# Side-chain swaps in a minibinder against urease subunit gamma/beta

The starting design is a 76-residue minibinder with four strands and a helix, modelled against urease subunit gamma/beta from Deinococcus radiodurans.

Starting design: GEMKEYKTEDDDGNLILEAFYDIDGVSYFLSLILNRSPNDDGSYSSLELNFFSSDEDEEIDIDIIREMIEVLFSHV

Target: MQLTERERDKLLIFTAAQLARERRARGLKLNHPEAVALITAEVLEGIRDGRRVEDLMSFGAAILTPDDVLDGVPELIHEIQVEGTFPDGTKLVTVHDPIRGAASRRVAGEYLLEGGEIELNAGRPVTTLTVANTADRPVQVGSHFHFFEVNAGLRFDRAAAYGFRLNIPAGTAVRFEPGEEREVDLVPLGGSRTVYGMNALVNGDLDAPGTREAALEGARAAGFGGAQ

The two are predicted to dock like this:
């Protein structure tokens, strides 16, 4: 029996919130996504309880205190937006400053976001590569995965993919079937251009001196498909 | 099965976390996106979760979803 997309989205949020509740019940401080998930789920429950938007805004700001979260988390969440169905239609609930209290000062703000928007407009960024799945099972690649580091069984001009991701909507993925060969469009990774996890070929700033060369050497040494 | 995770930031400053889990011949993908506030004040305003399975006909396994979310939360 399958859930609708809307039902699936609610299941995901409530599951995330339950993990956060379990940490909080153990006396552990919540990190950023845990706090957002918990507040979102509680506001959704408040909508289901028949609360009005104005009441939900106050309620949402009373769920967590600064003591419930790791240092710096309150400053990362100036508002939370939750869409819900009310008797008179679908509305957006916006909870301003949801983690309120006598918070200590944070070094907020003046190390502003990188000029990510500037990088976005640095000319036509799309490149096209032919990718062959040489493995005997499907490989999925997420929208923001550093394409250079994808599964070693995918064969393509790997050096050309350094610093790139799939040109698909955020939160989606492409599946490569066993033996399949197909073209994909890639775009440069944006934002801070830092990546962590995966096959650990980079684990840091993509553009730091020597990082590309070390990553290429690592991919060659580990036999990643299409590495030179 | 093997669980792998990934963290980066997109062009709009959204925080992107991705988890991949291969078990019993099925590949699972979970994405967690913390959306940047439209006010561009250094904060985040919403959370999105997306889940996919390579086996379209398989029923949703809540224990797998829970494990993948827990992994993503541990890396923030």
């Amino acid at each position: 029996m399958q859930l609708t997309e809307r039902e699936r989205d609610k299941l995901l949020i409530f599951t995330a919130a339950q993990l956060a509740r379990e940490r909080r019940a153990r006396g552990l401080k919540l990190n950023h996504p845990e706090a957002v998930a918990l507040i979102t789920a509680e506001v959704l429950e408040g909508i289901r309880d028949g609360r009005r938007v104005e009441d939900l805004m106050s309620f949402g700001a009373a769920i967590l205190t600064p003591d419930d979260v790791l240092d710096g988390v309150p400053e990362l969440i100036h508002e939370i937006q939750v869409e819900g169905t009310f008797p008179d239609g679908t509305k957006l609930v916006t909870v301003h400053d949801p983690i309120r209290g006598a918070a200590s000062r944070r070094v907020a703000g003046e190390y502003l976001l990188e000029g990510g928007e500037i990088e976005l407009n640095a000319g036509r960024p799309v490149t096209t590569l032919t990718v062959a799945n040489t493995a005997d099972r499907p490989v999925q690649v997420g929208s923001h995965f550093h394409f250079f580091e994808v599964n070693a069984g995918l064969r393509f001009d790997r050096a050309a993919a350094y610093g790139f991701r799939l040109n698909i909507p955020a939160g989606t993925a492409v599946r490569f079937e066993p033996g399949e060969e197909r073209e994909v469009d890639l775009v440069p990774l944006g934002g801070s251009r830092t990546v962590y996890g995966m096959n650990a070929l980079v684990n840091g700033d993509l553009d730091a001196p020597g990082t590309r060369e070390a990553a290429l050497e690592g991919a060659r040494a580990a036999g990643f498909g299409g590495a030179q | 099965g093997e669980m792998k995770e990934y963290k980066t930031e997109d062009d709009d400053g959204n925080l992107i976390l991705e988890a991949f889990y291969d078990i019993d011949g099925v590949s699972y993908f979970l994405s967690l996106i913390l959306n940047r506030s439209p006010n561009d004040d250094g904060s985040y305003s919403s959370l999105e979760l997306n889940f996919f399975s390579s086996d379209e006909d398989e029923e949703i396994d809540i224990d797998i979803i829970r494990e993948m979310i827990e992994v993503l939360f541990s890396h923030v």

The binder's first strand runs along target residues 191–199, and its second lies against target Gly142 to Phe145. The third and fourth strands reach target Gln140, Gly171 and Pro33, while the binder helix rests on the target helix that carries Leu12, Ala16 and Leu19. Every effect on binding reported here, like every structure, is computed rather than measured. Each mutant is made from the best design so far, the incumbent, and compared with it.

1. Ile16Asn and Glu18Asn alter the second strand, where Ile16 touches target His144 and Glu18 hydrogen-bonds to the backbone of target Ser143, His144 and Phe145. The mutant ranks far lower. It cannot be placed reliably on the target, so its contacts are unknown. Asparagine may be too short to replace the glutamate and too polar to replace the isoleucine.

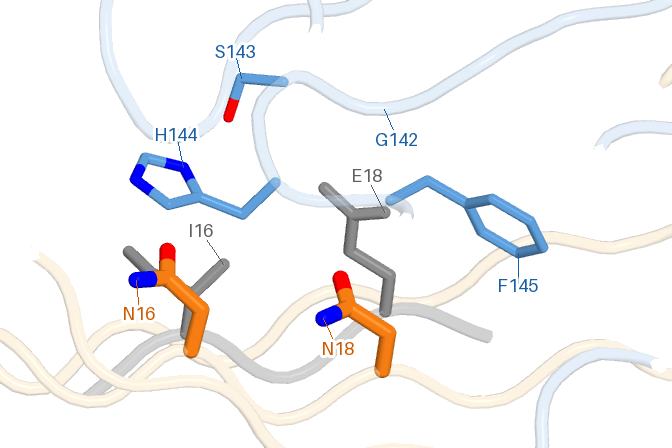
Ile16Asn and Glu18Asn beside target Gly142 to Phe145, with old side chains gray, new ones orange and target residues blue. Here and below, any dashes link polar atoms that lie close in one sampled model; the text goes by what most predictions agree on, which may be fewer bonds.

2. Leu32Met changes a third-strand residue that rests against target Pro33. The swap is predicted to be neutral and is not kept. Methionine meets the same proline, suggesting that either hydrophobic side chain serves here.

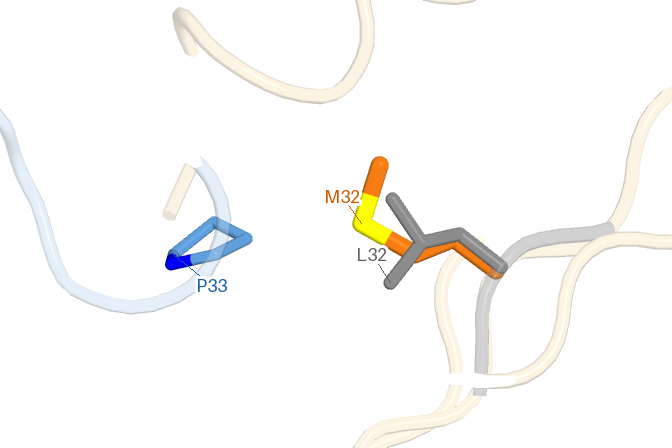
Leu32Met beside target Pro33.

3. Ser45His and Phe73Lys come together. Ser45, in the fourth strand, touches target Glu79 and pairs backbones with target Gln81; Phe73, in the helix, sits among target Ala16, Leu19, Pro33 and Glu34. Predicted binding is weaker, and no dependable arrangement emerges. A charge in the largely nonpolar site of Phe73 is a plausible cause, although the histidine may contribute.

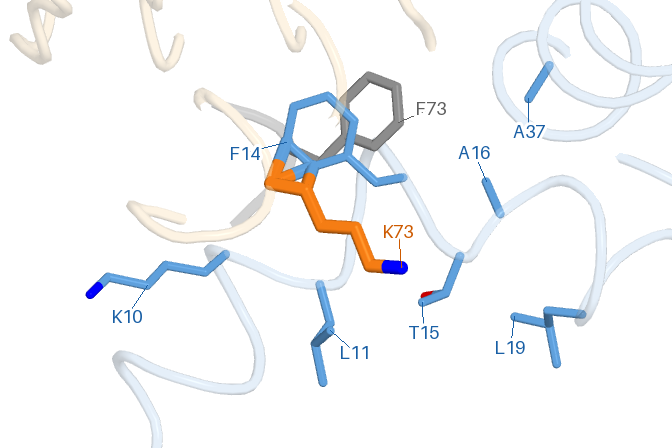
Phe73Lys with target residues including Ala16, Leu19 and Ala37.

4. Leu32Gln puts an amide in place of the leucine next to target Pro33. This mutant ranks lower. The binder shifts, Gln32 only grazes target Leu19, and the first strand loses its backbone pairing with target Met198. Since the similarly sized methionine is tolerated, polarity is the likely problem.

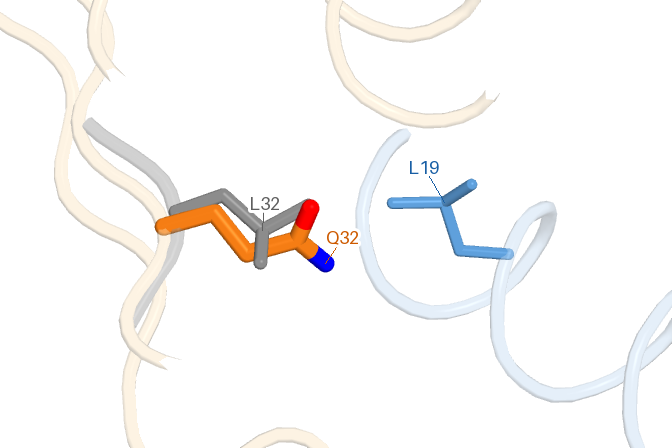
Leu32Gln near target Leu19, with the old binder superimposed on the new pose.

5. Pro38Ser changes a loop residue that skims target Glu79, and Phe52Asn removes a fourth-strand ring lying on target Thr172. The pair is predicted to be beneficial, and the mutant becomes the incumbent. Ser38 remains peripheral and Asn52 lightly brushes target Gln140 and Ala173, while binder Glu70 gains a salt bridge to target Arg23. The local contacts do not explain the gain, and neither swap can be credited alone.

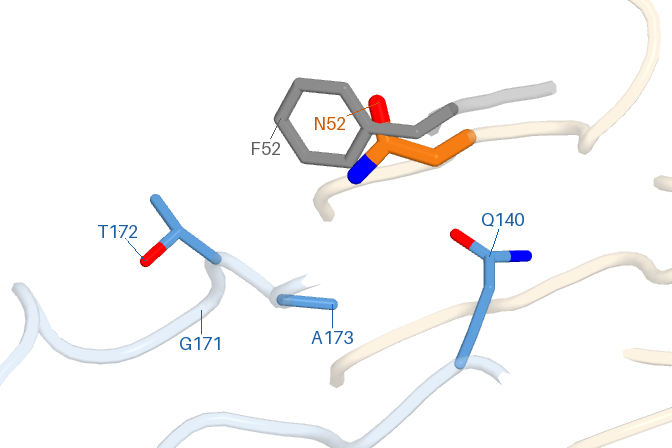
Phe52Asn among target Gln140, Gly171, Thr172 and Ala173.

6. Arg66Trp replaces a helix residue that touches target Leu19 and forms a salt bridge with target Glu22. Predicted binding is weaker than the incumbent's. The tryptophan spreads over target Thr15, Gln18, Leu19 and Glu22, but the broader contact apparently does not make up for the lost charge pair.

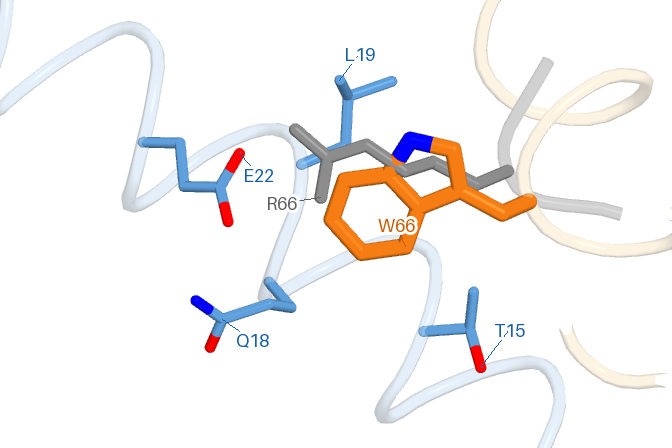
Arg66Trp against target Thr15, Gln18, Leu19 and Glu22.

7. Glu56Asp shortens a loop residue that is salt-bridged to target Arg175. The ranking is essentially unchanged, so Glu56 stays. Aspartate makes the same bridge, which suggests that this loop accommodates either length of acidic side chain.

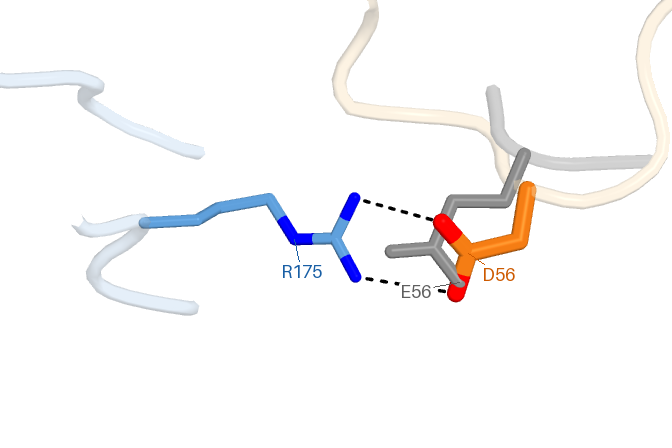
Glu56Asp beside target Arg175.

8. Phe20Ile exchanges a second-strand ring that contacts target Phe145 and Met198. The mutant ranks higher and takes over as incumbent. Ile20 lies against target Gln140 and Phe145, and new hydrogen bonds join binder Glu18 to target Ser143 and binder Asn52 to target Gln140. A smaller, beta-branched residue suits a strand and may let these polar groups settle closer.

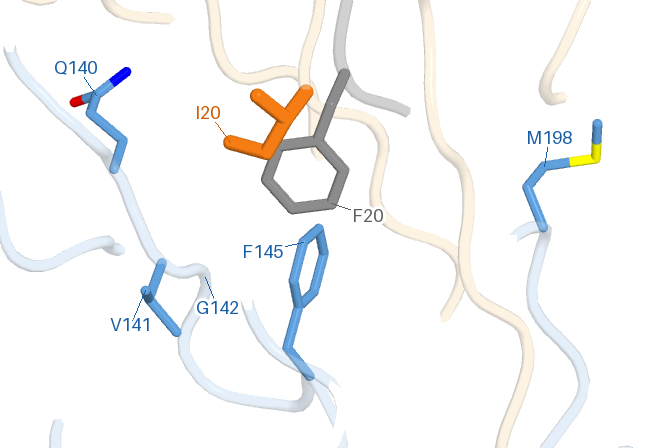
Phe20Ile with target Gln140, Val141, Gly142, Phe145 and Met198.

9. Ile20Leu and Asn52Pro both affect partners of target Gln140, which Ile20 touches and Asn52 hydrogen-bonds. Together they are predicted to be deleterious. Leu20 retains only target Phe145, and Pro52 hardly reaches target Gly171 and Thr172. Losing these Gln140 contacts may be responsible, and proline, lacking a backbone NH, could also distort the fourth strand.

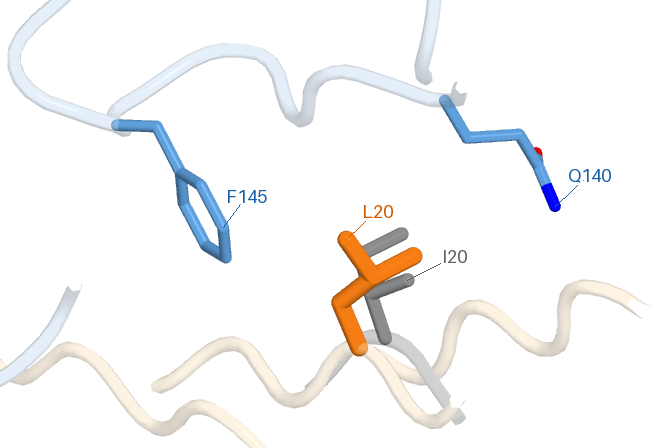
Ile20Leu beside target Gln140 and Phe145.

10. Thr8Asn alters a first-strand residue hydrogen-bonded to the backbone of target Thr194, while Ser54Gln lengthens a loop residue against target Pro138 and Arg175. Predicted binding is much weaker. Asn8 bonds to the backbone of target His144 instead, and binder Lys7 loses its backbone pairing with target Tyr196. Gln54 holds the arginine but leaves the proline. A loosened first strand is one plausible cause, though the swaps are not separated.

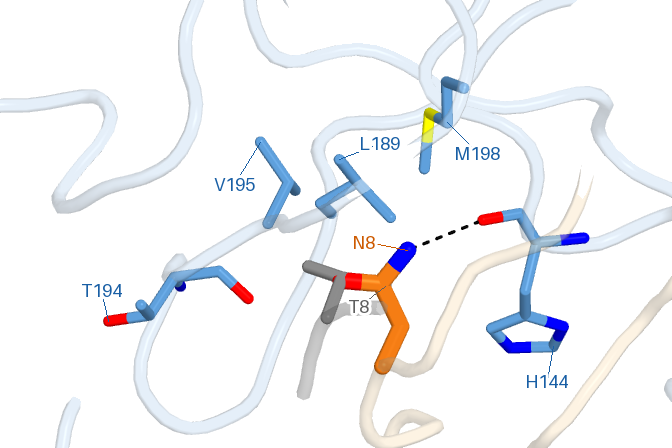
Thr8Asn among target His144, Leu189, Thr194, Val195 and Met198.

11. Asn50Thr changes a fourth-strand residue resting on target Gly171, and Phe73Tyr adds a hydroxyl to the ring beside target Ala16, Pro33 and Glu34. Predicted binding is stronger, and both swaps are carried forward. Thr50 hydrogen-bonds to the backbone of target Gly171. Tyr73 keeps the ring contacts, reaches target Leu19 and bonds to the backbone of target Ala16. Either hydroxyl, or both, may help by satisfying a target backbone group.

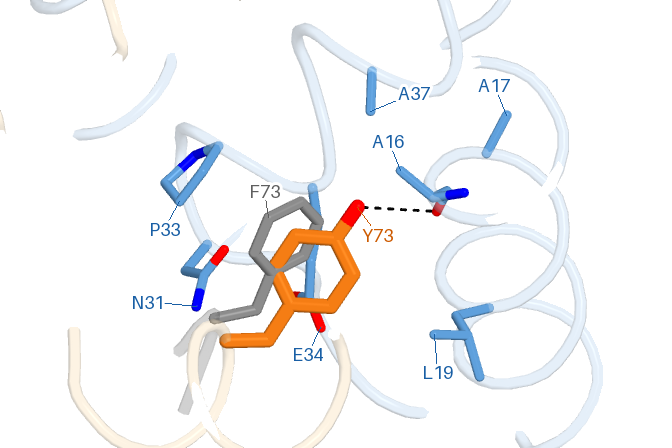
Phe73Tyr with target residues including Ala16, Leu19, Pro33 and Glu34.

12. Ser27Thr is paired with Ser43Met. In the third strand, the backbone of Ser27 bonds to target Gln140; in a loop, Ser43 lies along target Leu76, Ile77 and His78. The mutant probably ranks lower and is not adopted. Thr27 keeps its bond and adds contact with target Pro138, whereas Met43 retains only the histidine. The longer side chain may fit this loop poorly.

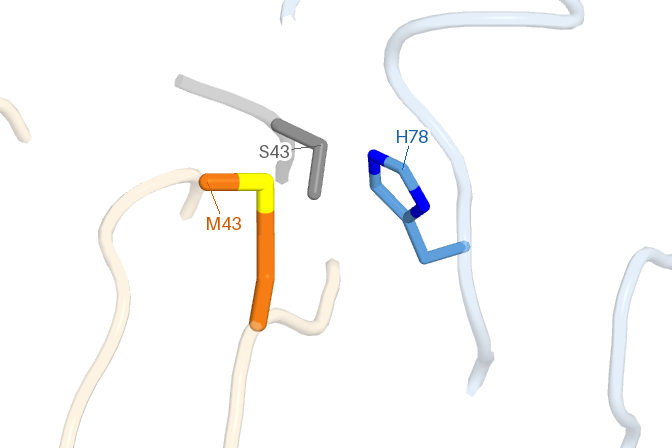
Ser43Met near target His78, with the old binder superimposed on the new pose.

13. Phe29Ile removes a third-strand ring spanning target Gly142 and Gly171 to Ala173, and His75Lys changes a helix residue in marginal contact with target Tyr196 and Gly197. The combination is predicted to be deleterious. Ile29 meets target Gln140 and Val141 instead, Lys75 finds no lasting partner, and binder Tyr6 loses target His144. A flat ring plausibly covers the glycine-rich surface better than a branched chain, although the lysine may share the blame.

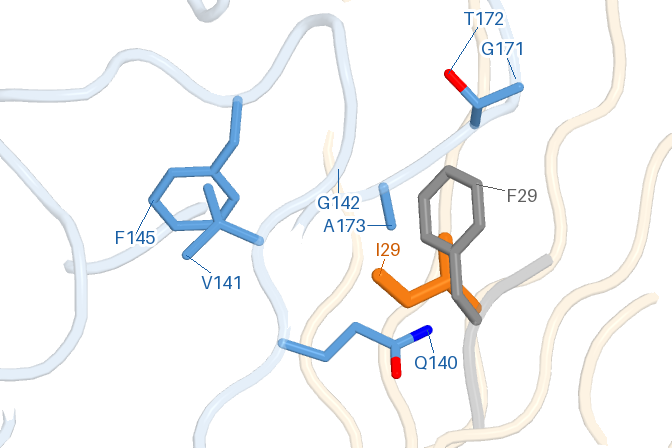
Phe29Ile with target Gln140 to Gly142, Phe145 and Gly171 to Ala173.

14. Ile69Leu and Tyr73Lys both fall on the helix, where Ile69 contacts target Thr15, Ala16 and Leu19 and Tyr73 reaches from that patch to target Pro33. The mutant ranks far below the incumbent. The binder moves, bringing Leu69 onto target Leu11 and Phe14 and Lys73 onto target Gln18. As in mutant 3, lysine seems a poor substitute for the ring, but it is not tested alone in either case.

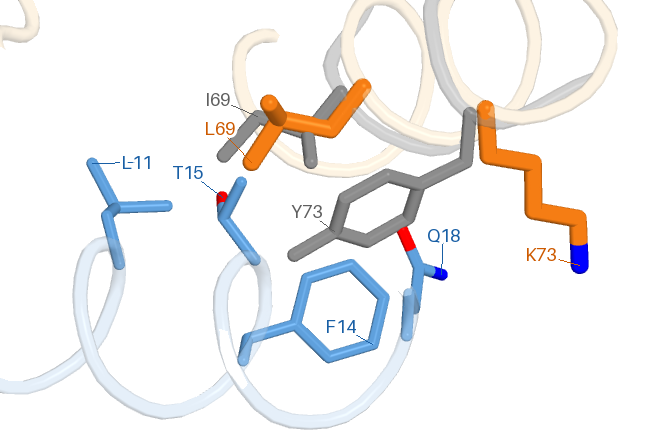
Ile69Leu and Tyr73Lys near target Leu11, Phe14, Thr15 and Gln18, with the old binder superimposed on the new pose.

15. Glu9Leu replaces a first-strand residue hydrogen-bonded to target Ser192, and Ser37Arg extends a loop residue just within reach of target Glu79. Predicted binding is probably weaker, so the incumbent stands. Arg37 forms a salt bridge with that glutamate, but Leu9 makes only glancing contacts and binder Lys7 no longer pairs with target Tyr196. The losses along the strand may outweigh the new bridge.

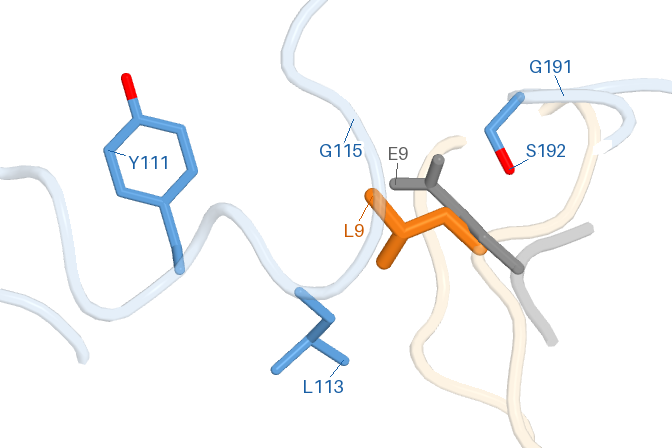
Glu9Leu among target Tyr111, Leu113, Gly115, Gly191 and Ser192.

16. Lys4Tyr changes a first-strand residue that touches target Met198 and hydrogen-bonds to target Asn199, while Ser54Asp adds a charge beside target Pro138. This mutant ranks lower. Tyr4 loses the hydrogen bond and scarcely meets either partner. Asp54 keeps a backbone bond to target Arg175 but, like glutamine earlier, gives up the proline contact. Either loss could account for the result.

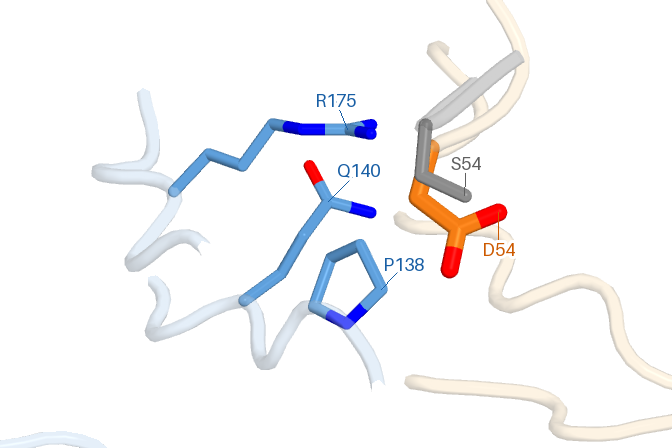
Ser54Asp beside target Pro138, Gln140 and Arg175.

The best design overall is mutant 11, which carries Phe20Ile, Pro38Ser, Asn50Thr, Phe52Asn and Phe73Tyr. It ranks far higher than the starting design, and its interface is predicted with confidence.

Final design: GEMKEYKTEDDDGNLILEAIYDIDGVSYFLSLILNRSSNDDGSYSSLELTFNSSDEDEEIDIDIIREMIEVLYSHV

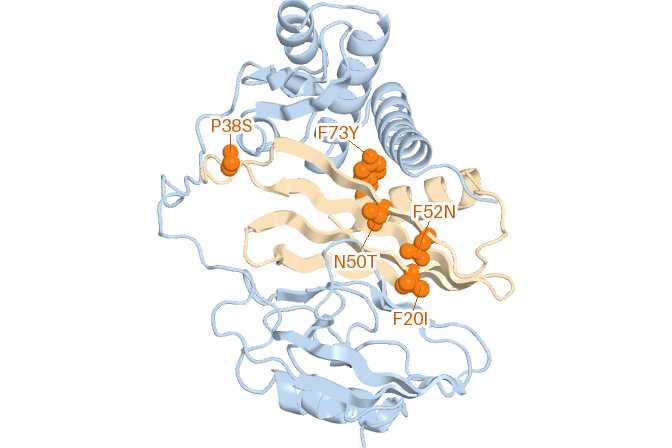
The final complex, with the target pale blue, the binder pale orange and side chains that differ from the start as orange spheres.

Against this target, the predictions favor a binder that combines hydrogen bonds to the target backbone with a hydrophobic helix face. On the binder's sheet, they favor a first strand paired with target Tyr196 and Met198, flanked by the polar contacts of Lys4, Tyr6, Thr8 and Glu9, with Glu18 reaching the target's 143–145 loop. Isoleucine in place of phenylalanine at binder position 20 is the only gain traced to a single swap. Paired swaps point, less firmly, to a ring at 29, threonine at 50, asparagine at 52 and small serines at 43 and 54. Position 32 accepts leucine or methionine, and 56 accepts either acid opposite target Arg175.

On the binder's helix, the favored set is Arg66 opposite target Glu22, Ile69 on the nonpolar patch, and Tyr73 between target Ala16 and Pro33. The predictions disfavor glutamine at 32 and tryptophan at 66 and, on paired evidence, lysine at 73, proline at 52 and asparagines at 16 and 18. In these models, extra bulk or a new salt bridge at the edge does not appear to repay the loss of existing polar contacts.